Minibinder design against an Alteromonadaceae GAF domain-containing protein

The target is a GAF domain-containing protein from Alteromonadaceae.

Target sequence: MEVGIKFPDFPKNETDRLLALYKLDILDTAPEARFDYITKKVKKYFDVSYVLVTIIDKERQWFKSCQGIELSETSRDISFCGHAINYNNIFYVPNALADERFFDNPLVLNEPYVRFYAGVPLIIFGEYAIGTLCLIDDQPRVLSDADLDMLQEFANMVIFEIEQREVERAKHP

Starting binder sequence: MEIELIAEIQDGNEYRKFELIKDGERYFLKVFLKDDEEEDEFLLPLTGLRDNPEALAFMIAHLPSD

Folding the sequences together gives this model.
């Protein structure tokens, strides 16, 4: 029996989500300290292999900030974050090998051999999930309620920085 | 608005300053980073989901950079 990977669903508001994303003018921009500072602290706090601020474009997952790996993007179809943006709270996969959505995913079967994923959707202006702050590891992990709260705290920082960046850009049209 | 110095660190040519800002019921950690080539300044909101804002500010300021 062949098992194909489960591609992420599109959010119901996908068209408006993409318009909101493109209005931010954040895709393909240079690294910024406001995001890299957060991802560095997150990586130290959780002691995981990878921490990313991801942006989910129409067909790709692009990385605004990336700790632990040097990569700029992947396909949206194979991404964990593409699934995560359909949720209002933390999307959490303690062991990808035990998950029906991911056990045969290319990122699980090949490098980086993902086993653990936790991603908080970055819901901008209270409405549009443009990406995630996420933790990735090649070992299974269980997060306590305190860990989940702390990850949300860091995600709130990322959300604020994205919103503030847009406010600043609007003042200098 | 109230401002408290949390930490001020000079490490070779790298300078970092962290100030806790209370603006009404909202708390922010103001981060100032400077080296020979650039300086950056931004605000990180502290919502206190796990720890109180003062403890969170101190923890973030003192987490290792590397």
């Amino acid at each position: 029996m062949e098992v194909g990977i489960k591609f992420p669903d599109f959010p119901k508001n996908e068209t408006d989500r993409l318009l909101a994303l493109y209005k931010l003018d954040i895709l393909d921009t240079a690294p910024e300290a406001r995001f890299d500072y957060i991802t560095k602290k997150v990586k130290k706090y959780f002691d995981v292999s990878y921490v990313l601020v991801t942006i989910i474009d129409k067909e790709r997952q692009w990385f605004k900030s990336c700790q632990g790996i040097e990569l700029s993007e992947t396909s949206r179809d194979i991404s964990f974050c593409g699934h995560a943006i359909n949720y209002n709270n933390i999307f959490y996969v303690p062991n990808a090998l035990a998950d029906e959505r991911f056990f045969d995913n290319p990122l699980v079967l090949n490098e980086p051999y993902v086993r653990f994923y936790a991603g908080v959707p970055l819901i901008i202006f209270g409405e549009y999930a443009i990406g995630t702050l996420c933790l990735i590891d090649d070992q299974p992990r269980v997060l306590s309620d305190a860990d989940l709260d702390m990850l949300q705290e860091f995600a709130n920082m990322v959300i604020f920085e994205i919103e503030q960046r847009e406010v600043e850009r609007a003042k200098h049209p | 608005m109230e401002i408290e110095l949390i930490a001020e660190i000079q490490d070779g040519n790298e300078y970092r300053k962290f100030e806790l800002i209370k603006d009404g019921e909202r708390y922010f950690l103001k981060v100032f980073l400077k080296d020979d080539e650039e300086e950056d300044e931004f605000l990180l909101p502290l919502t206190g989901l796990r720890d109180n804002p003062e403890a969170l500010a101190f923890m973030i300021a003192h987490l290792p950079s590397d």

All structures here are predictions, and every binding outcome is computed from them rather than measured.

The first candidate makes the binder mutations Pro45→Arg, Gly48→Lys and Asp66→Glu. In the starting design, which serves as the reference, Pro45 rests on target Met157 and Phe160, while the backbones of Gly48 and Asp66 hydrogen-bond to target Glu153 and Lys44, respectively. The result is a large predicted loss. No reliable binding arrangement emerges, so the cause is unclear, though replacing proline and glycine may disturb the local backbone shape.

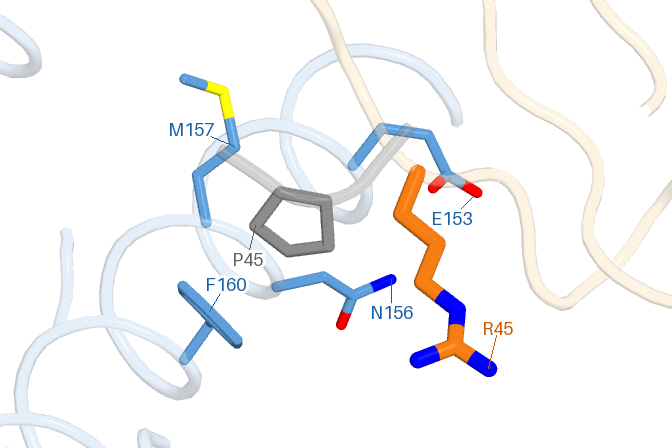
Pro45→Arg near target Glu153, Asn156, Met157 and Phe160, with the old side chain gray, the new one orange and target residues blue. In every panel, a dashed line is a polar contact in that particular model; the description keeps to bonds found in a majority of the models.

Next come Asp40→Asn, Phe42→Val and Leu43→Gln, all in the binder's fourth strand. Asp40 touches target Ala33, Phe42 covers Ala33, Arg34 and Tyr37, and Leu43 grazes Phe160 and Glu161. This candidate is predicted to bind far more weakly. Asn40 and Gln43 keep their predecessors' contacts, but Val42 reaches only Arg34, and binder Ile60 leaves target Met157. Valine is plausibly too small to replace the ring.

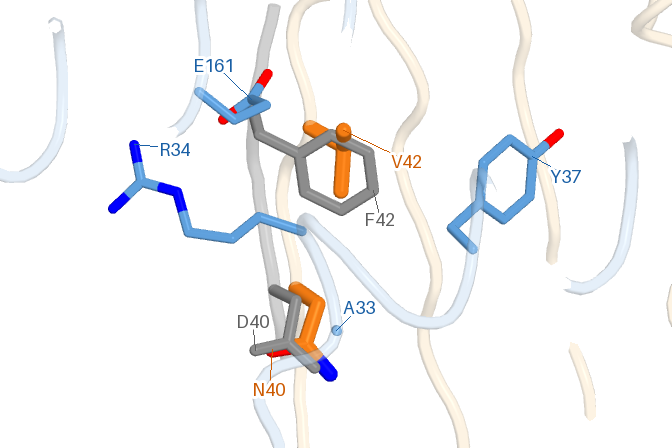
Phe42→Val and Asp40→Asn beside target Ala33, Arg34, Tyr37 and Glu161.

Phe42→Trp, Pro45→Tyr and Leu63→Asn alter the ring over target Tyr37, the proline on Met157 and Phe160, and a helix leucine that lies against target Lys41, Lys44 and Tyr45. A large predicted loss follows. The binder cannot be placed with confidence; crowding by larger rings and the loss of leucine's nonpolar surface are both possible causes.

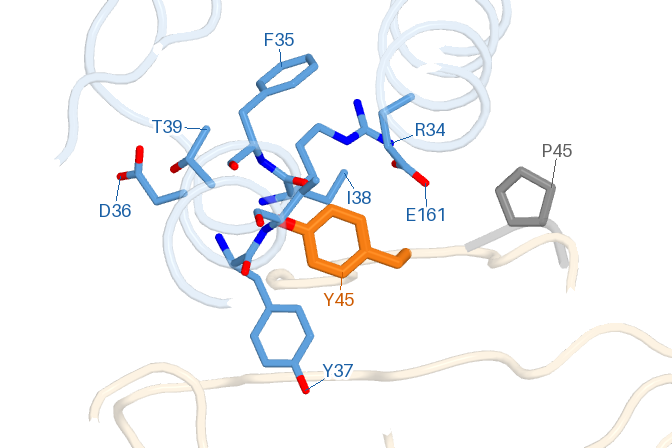
Pro45→Tyr, overlaid on the reference pose, with target Arg34 through Thr39 and Glu161.

Another candidate combines Phe18→Ile, Leu56→Lys and Pro64→Tyr. Binder Phe18 contacts target Tyr37, Leu56 sits on Met150 and Glu153, and Pro64 brushes Lys41 and Lys44. Predicted binding is much weaker. The modelled complex is too uncertain to show whether lysine pairs with Glu153, and a charge may suit Met150 poorly.

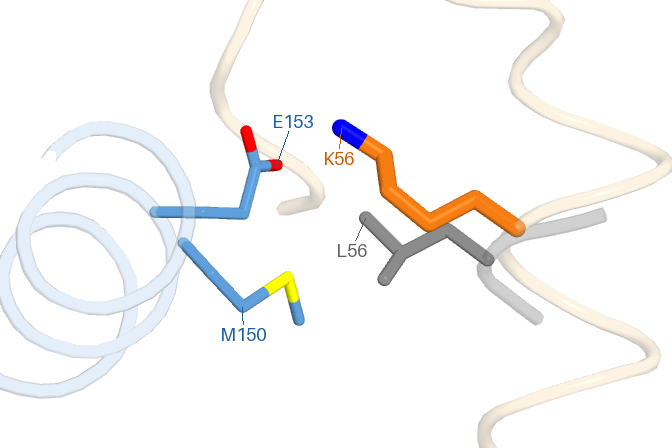
Leu56→Lys, overlaid on the reference pose, near target Met150 and Glu153.

Asp40→Gly removes the side chain touching target Ala33, and Leu49→Arg replaces a loop residue that leans on target Gln152 and hydrogen-bonds through its backbone to Glu153. The pair brings a large predicted loss. Gly40 has no lasting contact, Arg49 only skims Met150 and Glu153, and binder Ile60 loses Met157. A positive charge near this acidic patch apparently fails to make up for the lost fit.

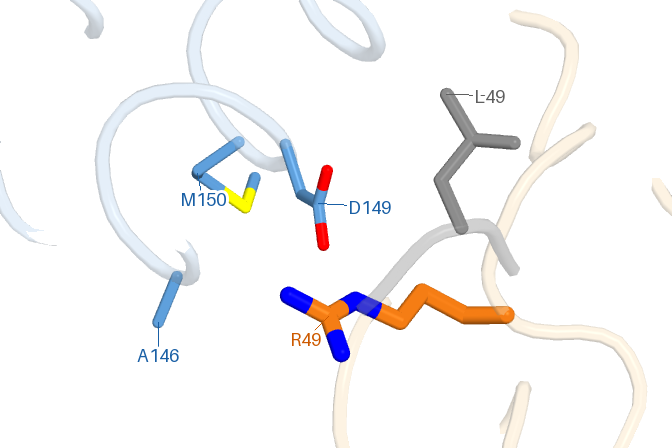
Leu49→Arg near target Ala146, Asp149 and Met150, with the old binder overlaid on the new pose.

Leu43→Lys, Leu49→Pro and Asp66→Asn change the residue grazing target Phe160 and Glu161, the same loop leucine, and the terminal residue bonded to target Lys44. The candidate is expected to bind far more weakly. Lys43 stays peripheral and Asn66 still bonds to Lys44, but Pro49 merely brushes Asp149. Binder Thr47 also loses its side-chain bond to Glu153, and Ile60 leaves Met157. Proline has no backbone NH to donate and may distort the loop.

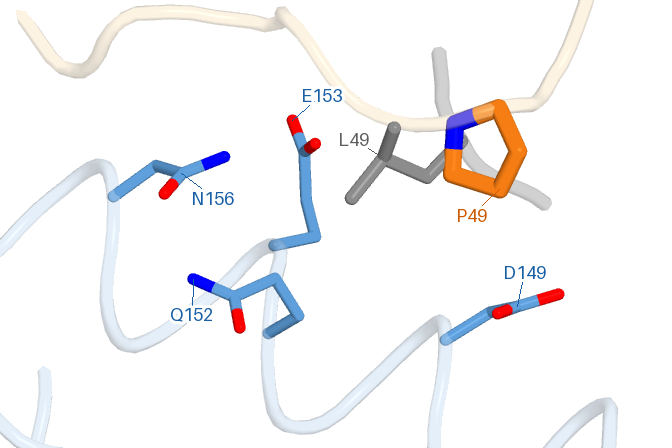
Leu49→Pro with target Asp149, Gln152, Glu153 and Asn156.

Leu49→Phe and Leu56→Glu replace the leucines that meet target Gln152 and Glu153, and Met150 and Glu153, respectively. Again the predicted loss is large. No trustworthy pose is found. Glu56 could be repelled by Glu153, but the lysine candidate also fared badly, so losing leucine's packing is the more consistent guess.

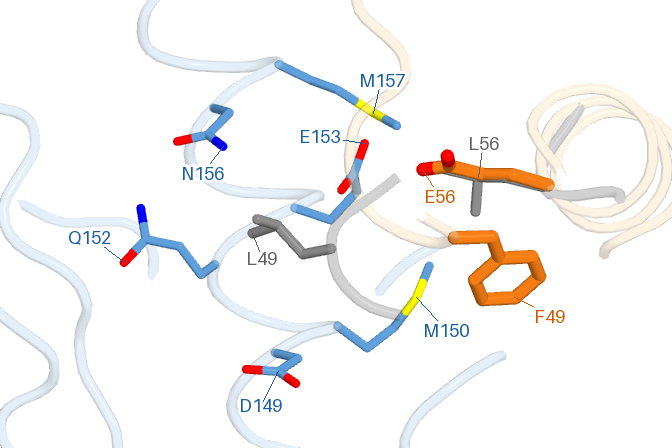
Leu49→Phe and Leu56→Glu, overlaid on the reference pose, near target Asp149, Met150, Gln152, Glu153, Asn156 and Met157.

Phe42→Trp returns, now with Leu43→Tyr and Ser65→Pro. Phe42 spans target Ala33, Arg34 and Tyr37, whereas Leu43 only grazes Phe160 and Glu161, and Ser65 only grazes Lys44. This is a predicted loss, though milder than the preceding ones. Each new residue keeps the same partners, so the contacts do not explain it.

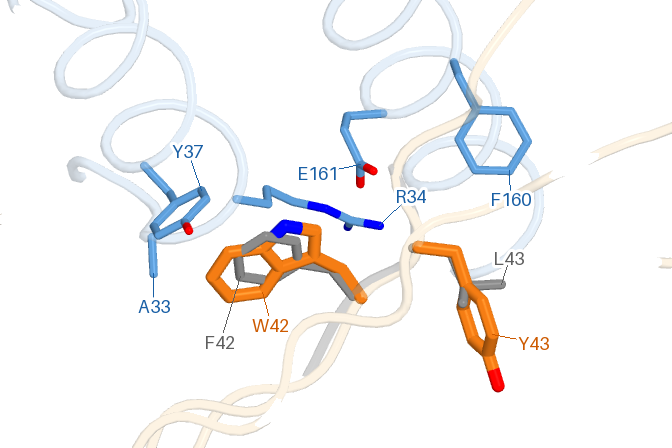
Phe42→Trp and Leu43→Tyr with target Ala33, Arg34, Tyr37, Phe160 and Glu161.

Leu20→Phe changes a strand residue with no regular target contact, and Pro45→Asp changes the proline on target Met157 and Phe160. The candidate is predicted to bind more tightly and becomes the reference, carrying both mutations forward. Phe20 stays off the target and Asp45 keeps Phe160 as the binder shifts. Binder Leu46 now meets Met157, and Leu49 meets Met150 and Met157. In exchange, binder Leu33 leaves Tyr37, Leu44 leaves Met157, and Thr47 loses its backbone bond to Glu153. The benefit may lie in this repacking around the methionines, which either mutation could have prompted.

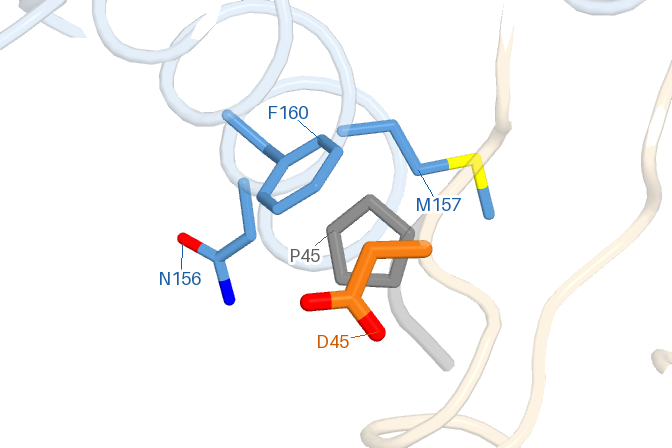
Pro45→Asp near target Asn156, Met157 and Phe160.

On this new reference, the next mutations are Phe42→Thr, Leu49→Gln and Met59→Phe. Phe42 still covers the target's Tyr37 patch, Leu49 contacts Met150, Glu153 and Met157, and Met59 nestles against Lys41, Phe154 and Met157. Together they give a large predicted loss. The binder's placement becomes uncertain. Two nonpolar contacts turn polar, and a rigid ring may fit less easily than flexible methionine.

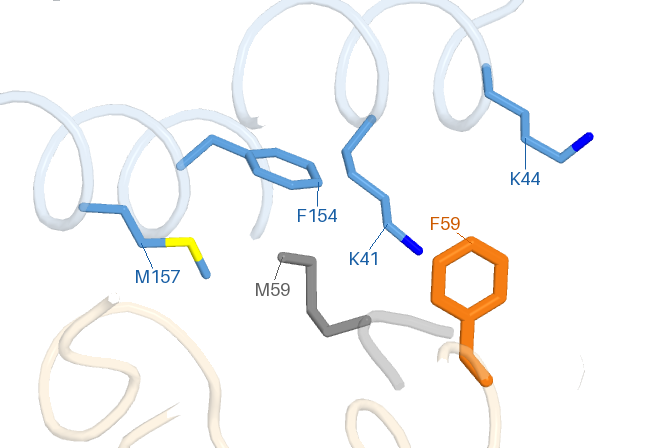
Met59→Phe, overlaid on the reference pose, near target Lys41, Lys44, Phe154 and Met157.

Ile3→Thr affects a first-strand residue without a stable target contact, and Ala55→Lys a helix residue resting on target Met150. This candidate is predicted to bind much more weakly. Neither new side chain holds onto the target, and the pose moves. Binder Leu33 regains Tyr37 and Leu44 picks up Arg34 and Met157, but Phe28 and Asp45 leave Phe160, and Asp40 leaves Ala33. Uncovering Phe160 is a plausible cost.

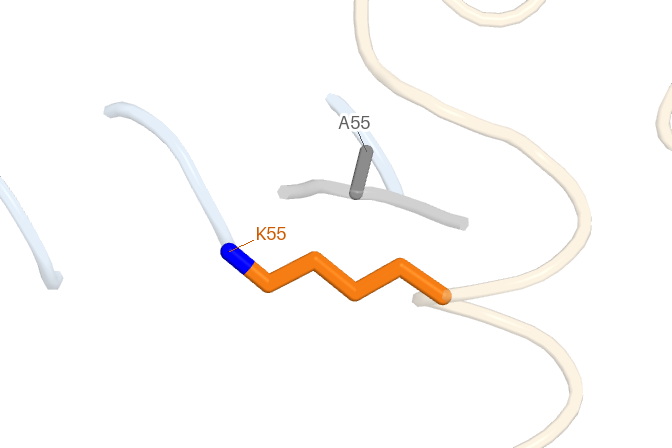
Ala55→Lys, with the old binder overlaid on the new pose and no target residue near enough to draw.

Ala55→Lys is then combined with Arg26→Lys and Pro64→Val. Besides Ala55 on target Met150, this involves Arg26, which skims Phe160, and Pro64, which now lies on target Tyr37 and Lys40. The outcome is a predicted gain, and all three mutations enter the reference. Lys26 makes no persistent contact, Lys55 brushes Asp149 and Val64 brushes Tyr37. Elsewhere, binder Phe58 and Met59 settle onto Met150 and Leu33 returns to Tyr37, while Leu46 and Leu49 give up their packing against the methionines. The effect looks indirect, perhaps a better-seated helix once its proline is gone. Lys55 is evidently tolerable here, so the previous loss may reflect Thr3 or that particular combination.

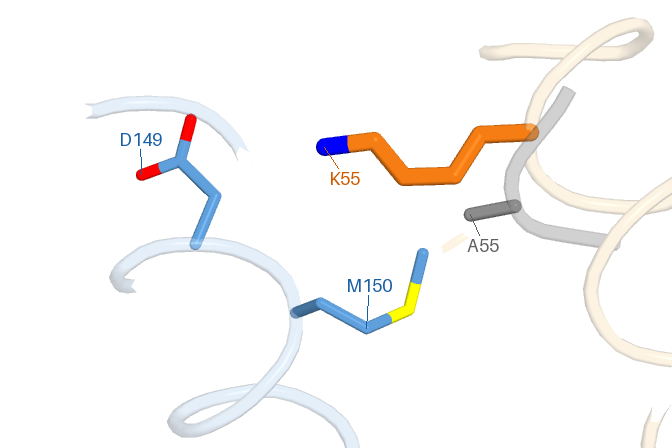
Ala55→Lys near target Asp149 and Met150, with the old binder overlaid on the new pose.

Phe18→Tyr adds a hydroxyl to a ring touching target Tyr37, and Leu43→Met changes the residue at the edge of Phe160 and Glu161. Predicted binding falls sharply. There is no dependable pose to inspect. The hydroxyl might be awkward to bury, but Met43 could equally be responsible.

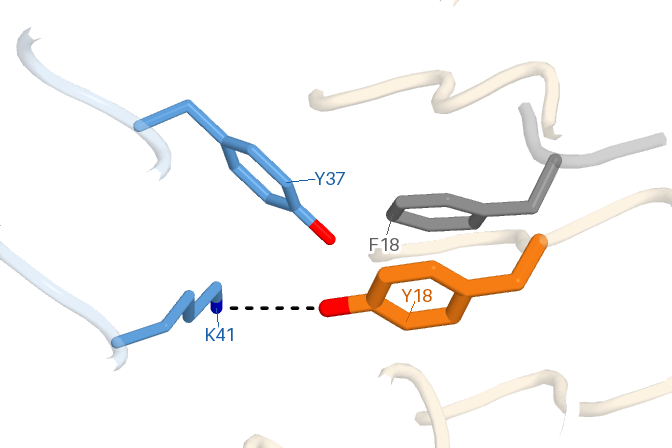
Phe18→Tyr beside target Tyr37 and Lys41.

Phe18→Leu and Phe28→Tyr replace the rings against target Tyr37 and Phe160, respectively. Predicted binding is essentially unchanged, and the reference stays. Leu18 only just reaches Tyr37, while Tyr28 keeps Phe160. Unless the effects cancel, position 18 does not require a ring and position 28 has room for a hydroxyl.

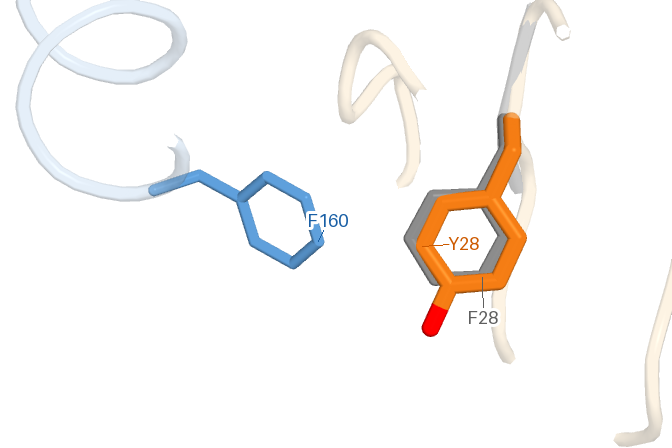
Phe28→Tyr beside target Phe160.

Lys26→Gly removes a side chain with no regular target contact. It comes with Ser65→Ala, at a serine that now hydrogen-bonds to target Lys44 and, through its backbone, to Lys41. The prediction is about level with the reference, so neither is kept. Ala65 loses the Lys44 bond but retains the backbone one, and binder Leu63 adds a backbone bond to Lys41, which may compensate.

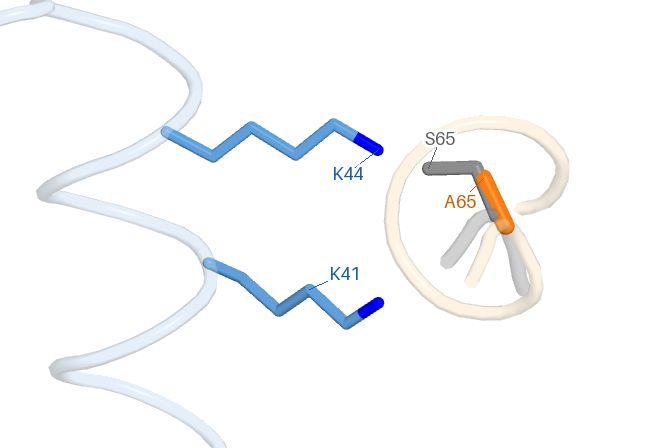
Ser65→Ala with target Lys41 and Lys44.

Asp40→Tyr, Phe42→Trp and Leu46→Ile change the contact with target Ala33, the ring spanning Ala33, Arg34 and Tyr37, and a light touch on Met157. A large predicted loss results. The complex is poorly defined, and two enlarged side chains may crowd the same patch.

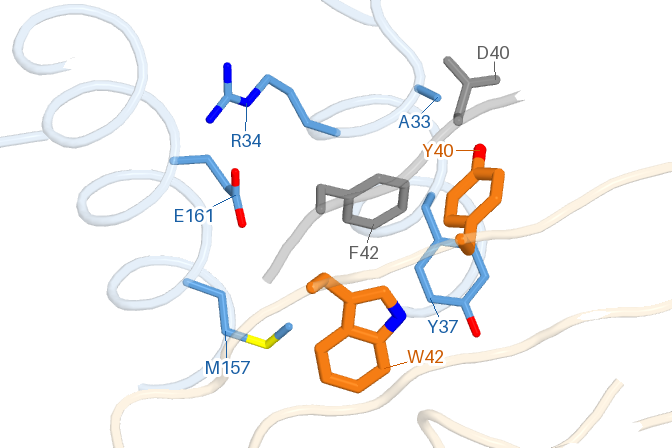
Phe42→Trp and Asp40→Tyr, near target Ala33, Arg34, Tyr37, Met157 and Glu161.

Leu43→Pro, Leu49→Phe and Met59→Arg replace the strand residue skimming target Phe160 and Glu161, the loop leucine on Glu153, and the methionine set among Met150, Phe154 and Met157. The candidate is predicted to bind far more weakly. No convincing pose remains. Proline could disrupt the strand, and arginine would put a charge into a nonpolar cluster.

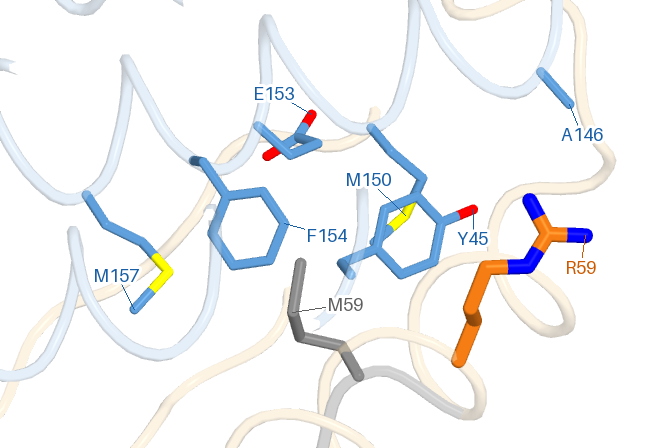
Met59→Arg near target Tyr45, Ala146, Met150, Glu153, Phe154 and Met157.

The best design is the reference carrying Leu20→Phe, Arg26→Lys, Pro45→Asp, Ala55→Lys and Pro64→Val. It shows a large predicted gain over the start, with a confidently modelled interface.

Final binder sequence: MEIELIAEIQDGNEYRKFEFIKDGEKYFLKVFLKDDEEEDEFLLDLTGLRDNPEKLAFMIAHLVSD

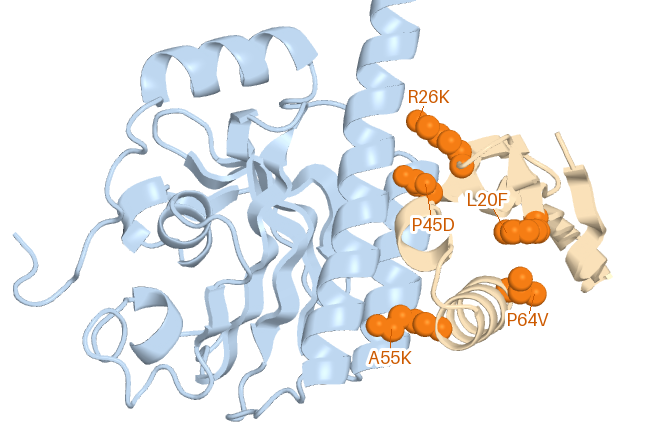
The final complex, with the target pale blue, the binder pale orange and side chains that differ from the start as orange spheres.

The predictions favor a binder that covers this target's helical surface with mainly nonpolar side chains. Binder Phe18, Val31, Leu33, Phe42 and Leu44 gather around target Tyr37, while Phe28 and Asp45 meet Phe160. From the binder's helix, Phe58, Met59, His62 and Leu63 cover target Tyr45, Met150, Phe154 and Met157. Hydrogen bonds from His62, Ser65 and Asp66 to target Lys41 and Lys44 finish the edge.

Within the binder, the predictions favor keeping phenylalanine at 42, leucine at 43, 49 and 56, aspartate at 40 and flexible, nonpolar methionine at 59. Every candidate that changes one of these is a predicted loss, although none isolates a single mutation. Leucine at 18 with tyrosine at 28 appears tolerated, as does glycine at 26 with alanine at 65. The likely things to avoid are shrinking or enlarging the ring at 42, putting charge into the methionine-rich patch, and placing proline at 43 or 49. Both predicted gains replace a proline, at 45 or 64, and rearrange neighboring contacts, but other candidates replacing those prolines fare badly, so the choice of residue and its accompanying mutations seems to matter.